# A nanobody against Sm protein G from Bigelowiella natans

The nanobody covers a patch of Sm protein G where a short helix lies beside a set of strands. Methionine, phenylalanine and valine side chains give this surface nonpolar stretches, with lysine, arginine and acidic residues around them.

Target sequence: MSIKINIPDLKLFMEEEIQIQLKNKLCLKGTLRGFDQFLNIVLEKSSYSKESNYFDILIVRGNSIISVSKL

Starting binder sequence: EVQLVESGGGLVQAGGSLRLSCAASGRTSSTADMGWFRQAPGKERTFVARISLSGGSTYYADSVKGRFTISRDNAKNTVYLQMNSLKPEDTAIYYCAAYSWAGGLFVPRYWGQGTQVTVSS

Computed backbone of the complex, before any changes:
């Protein structure tokens, strides 16, 4: 089963902990703090999968994203 | 350029109710959604509720769903948080926030100074 590109209306996920699947096969978790019209995303307290350390603020380029889901 | 002033906080017993108000002034035409956050002692600020510019969409943290209601009166540039069935865990400083698209980014850009809510058991 393949994963389809699925980027929902980000206003529904504002302030929610979300998971982001990236085109480079990495997965990010973090709290959605902002976004723009190109779906660039601002995450707070984000980390890559299997990591316990958090980054305070991370900007994720919209064109690198496969999917966004509520965690 | 946007000023937010919260009011309505206070001391209330568990099970009680409070209504918070947030009056916006200044360049309010640049704002869209408005919302409430809270910060308990020693903890990070967390999301409580948000309402769209039109008032047609509302969003709540799971911990307050069914107990808190956000509303707005755009003629008064004011947003409200009706808090019912209050619990000691709701004790926090409550901050009003105004979301903005300025610079193309949708974020909670403007913040008030906060109003204290204390719920005693």
């Amino acid at each position: 089963m393949s994963i389809k590109i699925n980027i929902p209306d980000l206003k529904l996920f504002m302030e929610e902990e979300i998971q982001i699947q990236l085109k480079n096969k990495l997965c990010l978790k973090g709290t959605l703090r902002g976004f723009d019209q190109f779906l660039n995303i601002v995450l707070e307290k984000s980390s890559y999968s299997k990591e316990s350390n958090y980054f305070d603020i991370l900007i994720v380029r919209g064109n690198s994203i496969i999917s966004v889901s509520k965690l | 350029e946007v000023q937010l002033v919260e009011s309505g906080g206070g001391l209330v017993q568990a099970g009680g109710s409070l209504r918070l108000s947030c009056a916006a002034s200044g360049r309010t035409s640049s704002t869209a959604d408005m919302g409430w956050f809270r910060q308990a002692p020693g903890k990070e600020r967390t999301f409580v509720a948000r309402i769209s510019l039109s008032g047609g969409s509302t969003y709540y943290a799971d911990s307050v769903k069914g107990r808190f209601t956000i509303s707005r009166d755009n003629a008064k540039n004011t947003v409200y948080l009706q808090m019912n069935s209050l619990k000691p865990e709701d004790t926090a400083i409550y901050y009003c926030a105004a979301y903005s698209w300025a610079g193309g980014l949708f974020v909670p850009r403007y913040w008030g100074q906060g109003t204290q809510v204390t719920v005693s058991s």

Nothing here is measured in a lab: the structures are predicted, and each effect is judged from the computed interface. Residues are numbered sequentially along each chain, not by an antibody scheme. Each step mutates the incumbent, meaning the best design so far, and is compared with it.

## CDR2 and CDR3 around target Met14 and Glu15

Step 1 makes Phe106Leu/Val107Tyr in the binder's CDR3. Phe106 rests against target Lys11, Met14 and Phe35, and its backbone hydrogen-bonds to that of Phe35, while Val107 only grazes target Arg33 and Gly34. Following the pair of mutations, predicted binding to the target is reduced. The variant cannot be placed on the target with confidence. Leucine may fill the ring's space poorly, or tyrosine may fit badly next door, and the step does not separate the two.

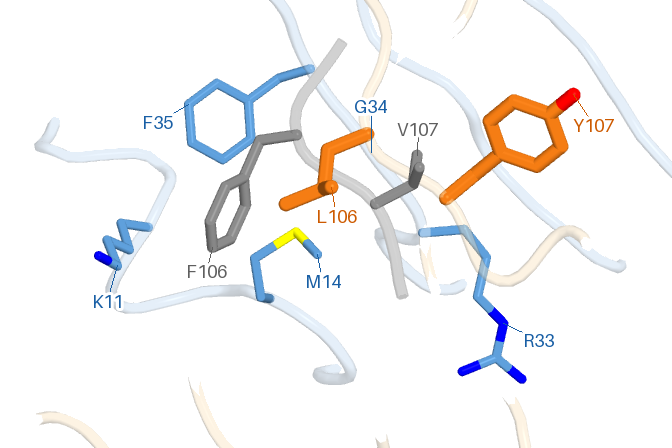
Phe106Leu/Val107Tyr, with old side chains in gray, new ones in orange, and target Lys11, Met14, Arg33, Gly34 and Phe35 in blue. Throughout, dashed lines are the polar contacts of just the one model drawn; a bond that most other predictions lack is treated as absent in the text.

Step 2 is Arg50Glu/Pro108Asn. Arg50, in CDR2, hydrogen-bonds to the backbone of target Lys11 and lies against Met14, and Pro108, in CDR3, brushes target Met14, Glu15 and Arg33. After these mutations, the binder is predicted to hold the target more loosely than the incumbent does. No reliable pose emerges. Glutamate cannot donate arginine's hydrogen bond, which is one plausible cause, and losing proline may also slacken the loop.

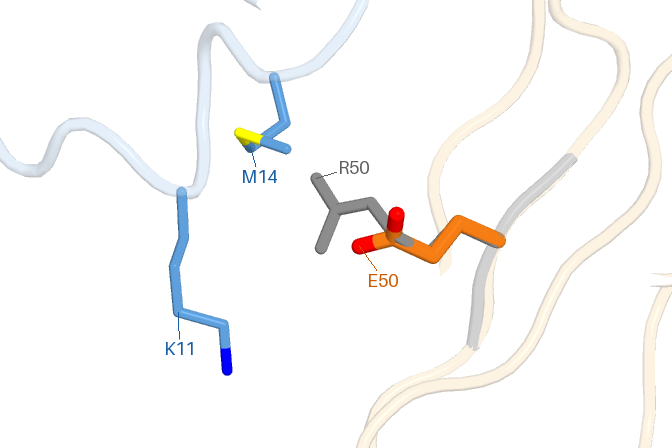
Arg50Glu beside target Lys11 and Met14, with the variant laid onto the earlier design's pose.

Step 3, Tyr99Lys, replaces a CDR3 residue that leans on target Met14 and hydrogen-bonds to Glu15. Relative to the incumbent, it makes a poorer predicted binder, with no well-defined position on the target. Lysine could in principle pair with the glutamate, but a flexible charged chain is probably a weak substitute for a ring that covers methionine while holding a hydroxyl in place.

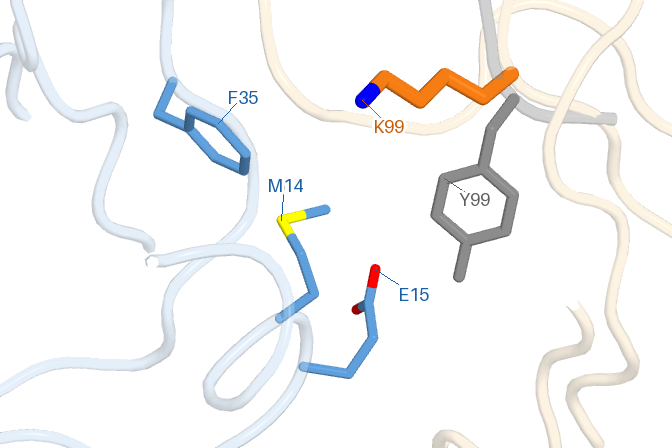
Tyr99Lys, overlaid on the earlier pose, with target Met14, Glu15 and Phe35.

Step 4 tries Val107Ile, at the binder residue that skims target Arg33 and Gly34. Computed binding strength for the variant seems about level with the incumbent's. Isoleucine does settle against target Gly34, but the added contact is apparently too modest to matter, and valine stays.

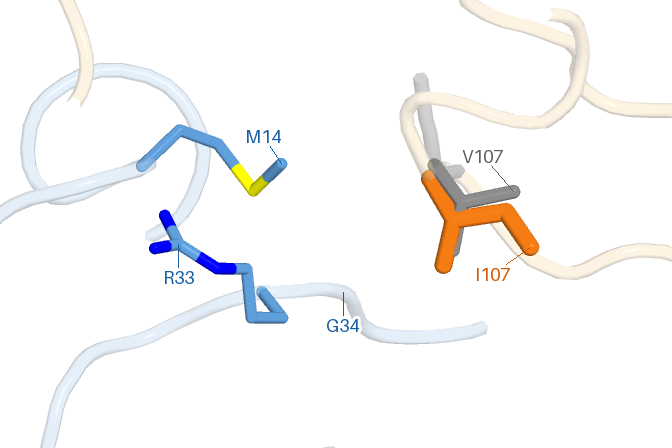
Val107Ile next to target Met14, Arg33 and Gly34.

Step 5, Tyr99Arg, returns to the tyrosine that contacts target Met14 and Glu15. This mutation weakens predicted affinity for the target and leaves the binding pose uncertain. Together with the lysine result, it suggests that a positive charge near Glu15 does not make up for the tyrosine's shape. The starting design is still the incumbent.

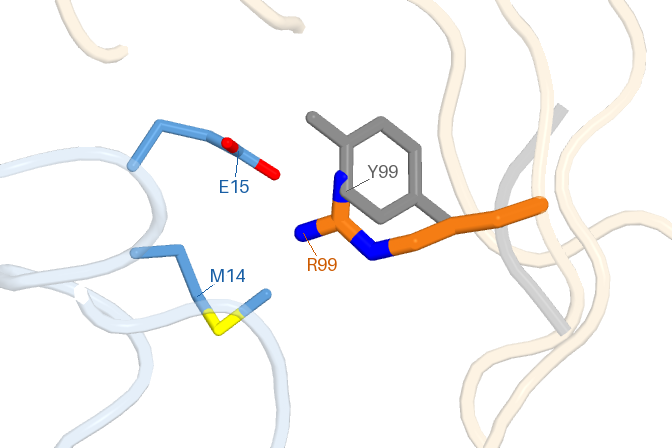
Tyr99Arg with target Met14 and Glu15.

## The strands around target Phe35 and the adjoining helix

Step 6 is Leu105Trp, in CDR3, where leucine sits on target Phe35, Asp36 and Val42. Following the mutation, predicted binding is greatly enhanced, and the variant becomes the incumbent. Tryptophan keeps the leucine's partners and also reaches target Gly34, Asn40 and Ile41. The likely reason is that its broad, flat ring covers strand surface that leucine leaves open, including the space over a glycine, which has no side chain in the way.

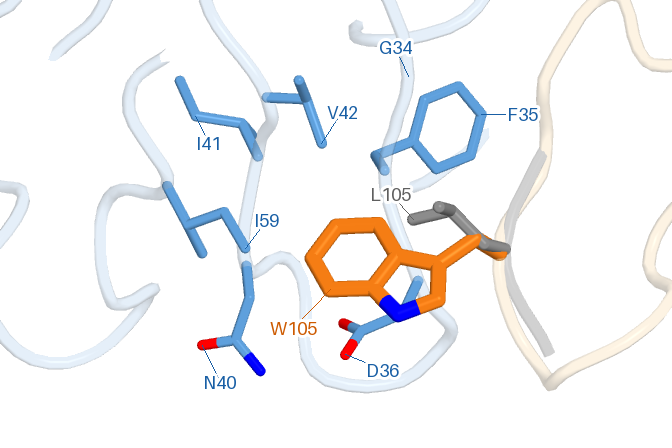
Leu105Trp among target Gly34, Phe35, Asp36, Asn40, Ile41, Val42 and Ile59.

Step 7 changes the binder residues on either side of that tryptophan with Gly104Glu/Phe106Met. Gly104 lightly touches target Phe35, Asp36 and Gln37, and Phe106 lies among target Lys11, Met14 and Phe35. After the change, the binder is expected to hold on far more loosely than the incumbent does. No dependable complex is obtained. Glutamate may crowd the loop or be repelled by target Asp36, and methionine lacks the flat face of a ring, so either could be responsible.

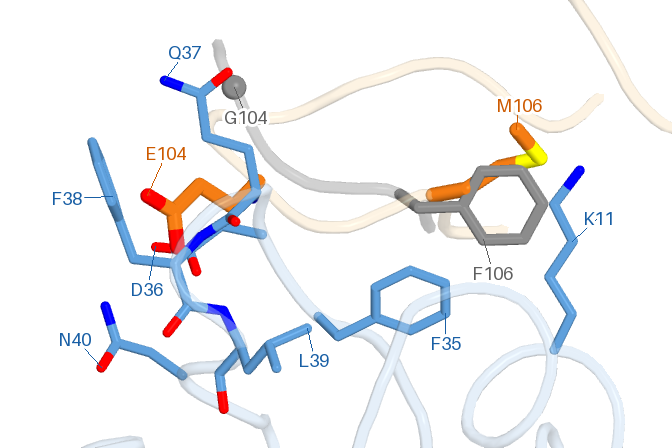
Gly104Glu/Phe106Met, overlaid on the earlier pose, near target Lys11 and the stretch from Phe35 to Asn40.

Step 8 makes Arg50Phe/Pro108Tyr. In the incumbent, Arg50 bonds to the backbone of target Lys11, and Pro108 sits at the fringe of target Met14, Glu15 and Arg33. Relative to that design, the pair gives a much poorer predicted binder that has no convincing pose. Phenylalanine cannot supply the hydrogen bond, and tyrosine may be too bulky for the proline's place, though their shares of the loss are unknown.

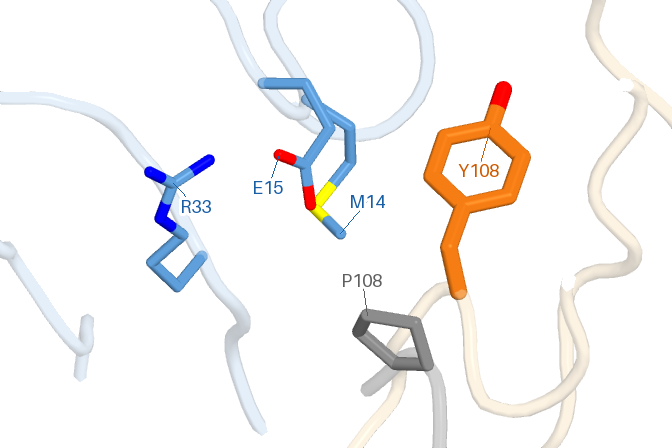
Pro108Tyr beside target Met14, Glu15 and Arg33.

Step 9, Ala102Tyr, alters a CDR3 residue that has no consistent contact with the target. Modelled binding strength for this variant seems lower than for the incumbent. The tyrosine finds no lasting partner either, so the contacts do not explain the result.

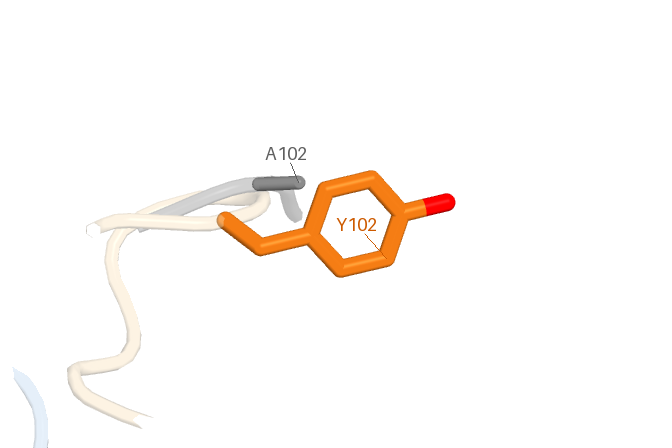
Ala102Tyr, with no target residue near enough to be drawn.

Step 10 is Trp105Gln/Val107Thr. Trp105 spreads over target Gly34 to Asp36 and Asn40 to Val42, while Val107 just reaches target Arg33 and Gly34. These mutations sharply weaken predicted affinity, and the binder can no longer be placed reliably. Given step 6, loss of the tryptophan's large surface is the likelier cause, although the more polar threonine may contribute.

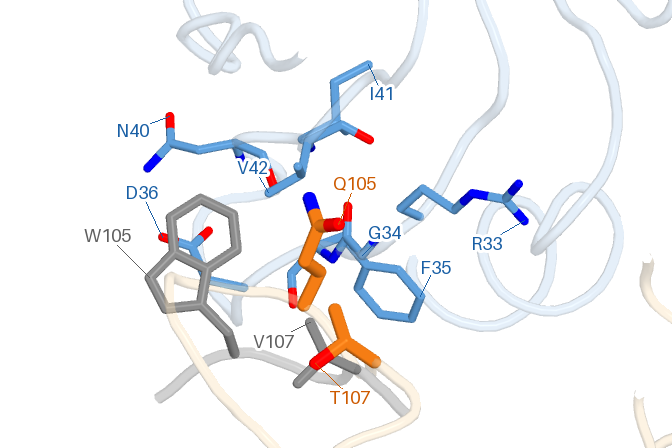
Trp105Gln/Val107Thr, laid onto the earlier pose, with target Arg33 to Asp36 and Asn40 to Val42.

Step 11, Arg50His, changes only the arginine that hydrogen-bonds to the backbone of target Lys11. Following it, computed binding is greatly reduced, with no trustworthy pose. Histidine is shorter and mostly uncharged, and probably cannot reach the same backbone atoms. This single mutation shows that the predictions are sensitive to Arg50 itself, which steps 2 and 8 could only suggest.

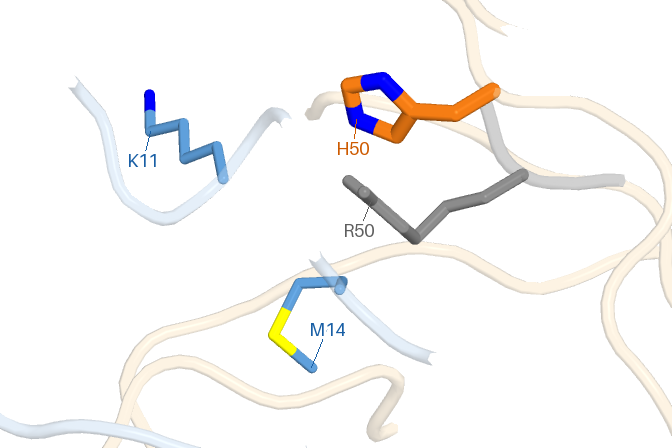
Arg50His near target Lys11 and Met14.

Step 12 makes Phe106Tyr/Val107Phe. Phe106 contacts target Lys11, Met14 and Phe35 and pairs with the Phe35 backbone, and Val107 has only its glancing contact with target Arg33 and Gly34. After these mutations, the binder is predicted to hold the target more tightly than the incumbent does, and both are carried forward. Tyr106 keeps the same partners and the backbone hydrogen bond, while Phe107 lightly touches target Met14 and Arg33. Keeping a ring at 106 probably preserves the fit, but the contacts change too little to explain the gain or assign it to either mutation.

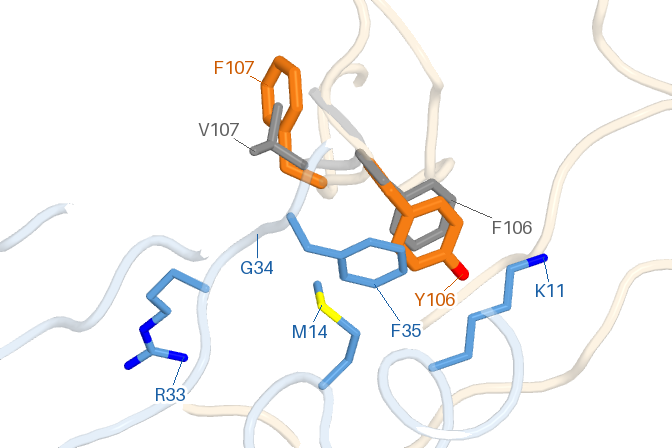
Phe106Tyr/Val107Phe with target Lys11, Met14, Arg33, Gly34 and Phe35.

## The target's edge from Leu12 to Glu16

Step 13 is Tyr59Pro/Arg109His. Tyr59, in CDR2, rests on target Leu12, and Arg109, in CDR3, has no regular partner on the target. Relative to the incumbent, the pair makes a better predicted binder, and both mutations are kept. Pro59 lies against target Glu16, His109 makes no sustained contact, and binder Tyr99 now presses on target Glu15 as well as bonding to it.

Elsewhere, the salt bridges from binder Asp33 to target Lys11 and from binder Glu44 to target Lys45 disappear, as does a close approach of like charges between binder Lys65 and target Lys70. Such scattered changes suggest that the nanobody sits at a somewhat different angle, though neither mutation can be credited alone.

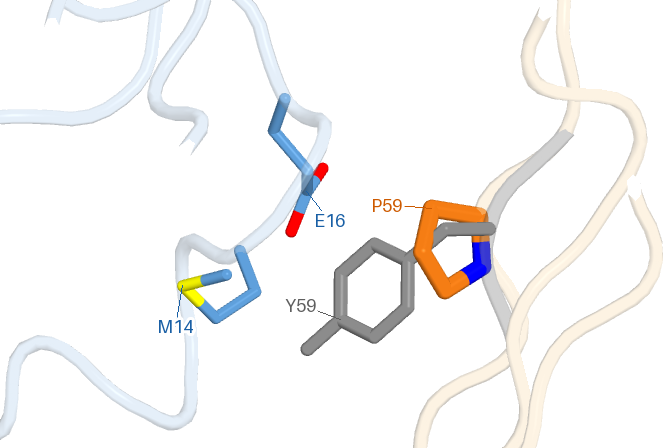
Tyr59Pro near target Met14 and Glu16, with the old binder laid onto the new pose.

Step 14, Ser57Met, lengthens a CDR2 side chain that makes no stable contact with the target. Predicted binding strength seems roughly level with the incumbent's, so serine stays. Methionine reaches target Leu12, and the salt bridge between binder Glu44 and target Lys45 returns. Both may be too peripheral to add much.

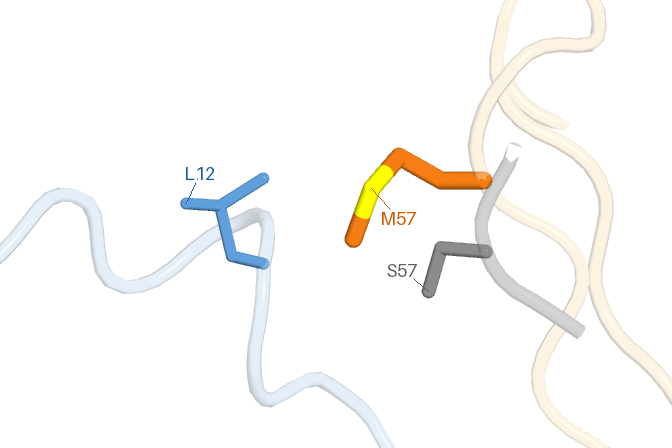
Ser57Met beside target Leu12.

Step 15 tries Pro108Arg, at the proline that brushes target Met14, Glu15 and Arg33. The mutation weakens computed affinity for the target. Arginine forms a salt bridge with target Glu15 but also comes close to the positive charge of target Arg33. That repulsion, perhaps along with the loss of proline's rigidity, may outweigh the new pairing.

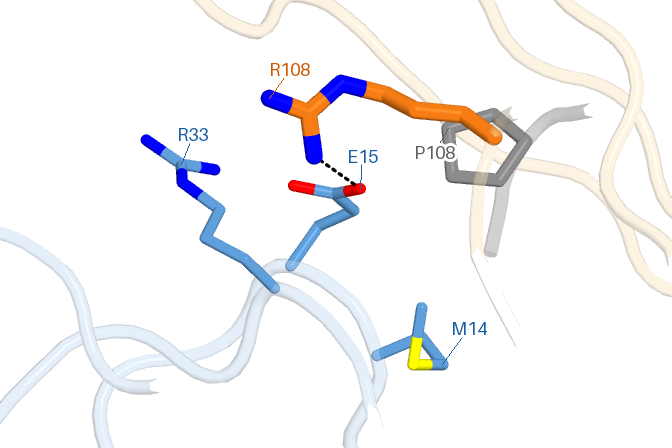
Pro108Arg with target Met14, Glu15 and Arg33.

Step 16 makes Pro59Tyr/Tyr99Val. Pro59 contacts target Glu16, and Tyr99 lies on target Met14 and Glu15, with a hydrogen bond to the latter. Following these mutations, predicted binding is greatly reduced. Tyr59 returns to target Leu12 and binder Asp33 regains its salt bridge with target Lys11, but Val99 makes no persistent contact. Valine is probably too short to do the tyrosine's work, and the reversion at 59 may also undo some of step 13.

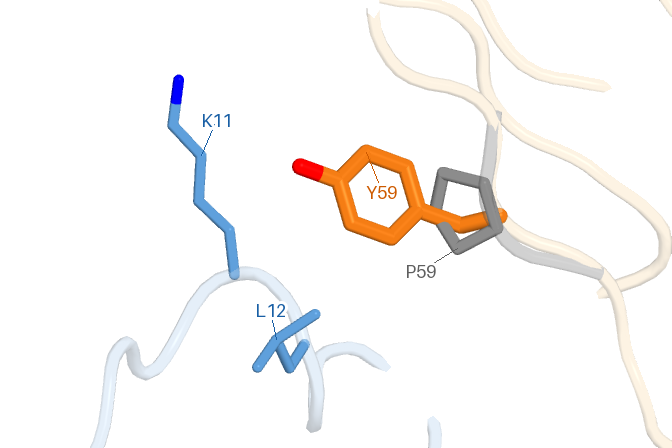
Pro59Tyr near target Lys11 and Leu12, with the old binder overlaid on the new pose.

## CDR3 across the helix and strands

Step 17 is Tyr99Phe/Pro108Ile. It removes the hydroxyl from the tyrosine that bonds to target Glu15, and replaces the proline bordering target Met14, Glu15 and Arg33. After the change, the binder is expected to grip the target far more loosely than the incumbent does. Its pose is unresolved. A ring alone may be insufficient at 99, but isoleucine could equally disturb a loop shape that depends on proline.

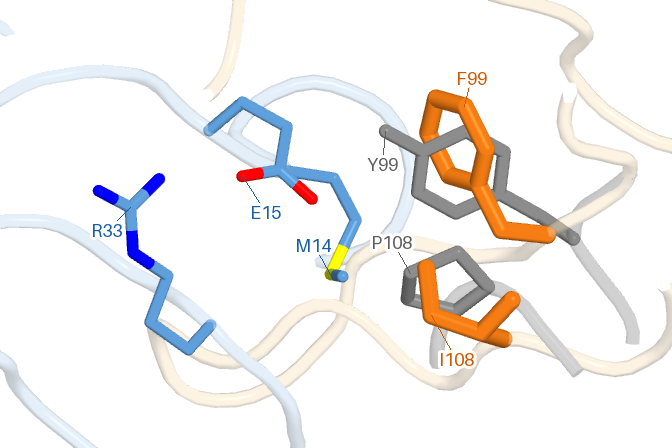
Tyr99Phe/Pro108Ile, laid onto the earlier pose, with target Met14, Glu15 and Arg33.

Step 18 makes Trp101Tyr/Trp105Leu. In the incumbent, Trp101 covers target Lys11, Phe35, Asp36 and Gln37, and Trp105 covers target Gly34, Phe35, Asp36, Asn40 and Val42. Relative to that design, this is a much poorer predicted binder. Tyr101 retains only target Lys11 and Phe35, and Leu105 only target Gly34 and Phe35. The smaller side chains probably leave too much of the strands uncovered. That agrees with step 6 for position 105, while the separate cost at 101 is unknown.

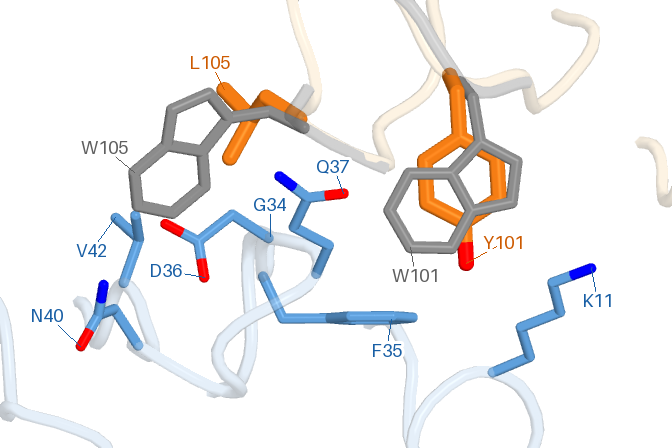
Trp101Tyr/Trp105Leu with target Lys11, Gly34 to Gln37, Asn40 and Val42.

Step 19 is Tyr106Glu/Phe107Lys. Tyr106 nestles against target Lys11, Met14 and Phe35, and Phe107 grazes target Met14 and Arg33. Modelled binding strength for the variant seems far lower than for the incumbent, and no clear pose remains. Glutamate probably pays for putting a charge against methionine and phenylalanine, even with a lysine nearby, and the binder's new Lys107 may be repelled by target Arg33.

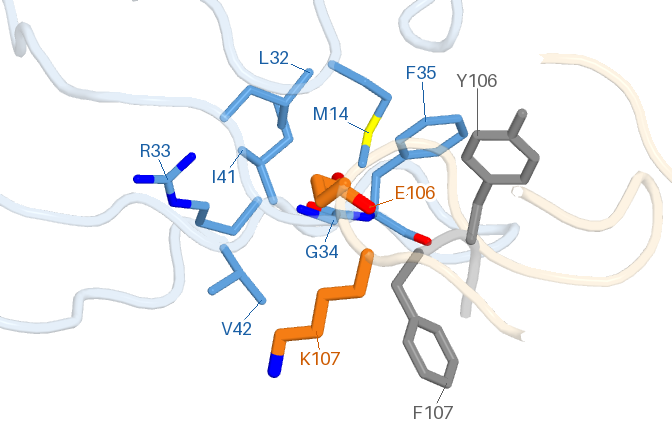
Tyr106Glu/Phe107Lys, overlaid on the earlier pose, with target Met14, Leu32 to Phe35, Ile41 and Val42.

## The whole interface

The best design overall is the one from step 13, which carries Tyr59Pro/Leu105Trp/Phe106Tyr/Val107Phe/Arg109His. It is predicted to bind far better than the starting design, and its interface is modelled with confidence.

Final binder sequence: EVQLVESGGGLVQAGGSLRLSCAASGRTSSTADMGWFRQAPGKERTFVARISLSGGSTPYADSVKGRFTISRDNAKNTVYLQMNSLKPEDTAIYYCAAYSWAGGWYFPHYWGQGTQVTVSS

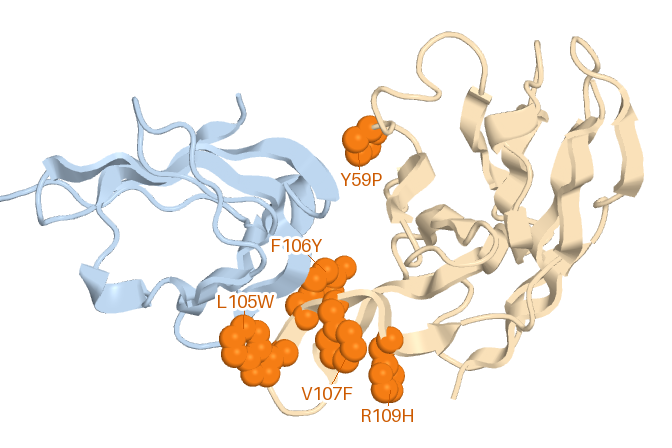
The final complex, with the target in pale blue, the binder in pale orange, and the side chains that differ from the start as orange spheres.

The predictions favor a binder that lays aromatic CDR3 side chains over target Met14, Phe35 and the neighboring strands. The clearest preference is for tryptophan at 105, which spans the surface from target Gly34 across to Val42. Binder Trp101 also meets target Phe35, along with Lys11, Asp36 and Gln37. Position 106 appears to suit phenylalanine or tyrosine, with its backbone bonded to target Phe35, although 101 and 106 are only ever changed in pairs with other positions.

Around those rings, the predictions favor keeping Arg50, which in the final design hydrogen-bonds to the backbone of target Lys11, Leu12 and Met14, and Tyr99, which combines packing with a hydrogen bond to target Glu15. The binder's framework residues Phe37 and Phe47 lie against that same glutamate. Pro59 meets target Glu16 and is favored in combination with His109. Position 107 accommodates nonpolar valine, isoleucine or, alongside Tyr106, phenylalanine.

The changes to avoid, by these predictions, are smaller or charged side chains in place of the central aromatics, replacement of Arg50, and tyrosine at 102. Pro108 is also best left alone, since every variant lacking it fares worse. An added salt bridge or peripheral contact is no assurance of better predicted binding, which seems to depend more on well-fitted rings and the hydrogen bonds beside them.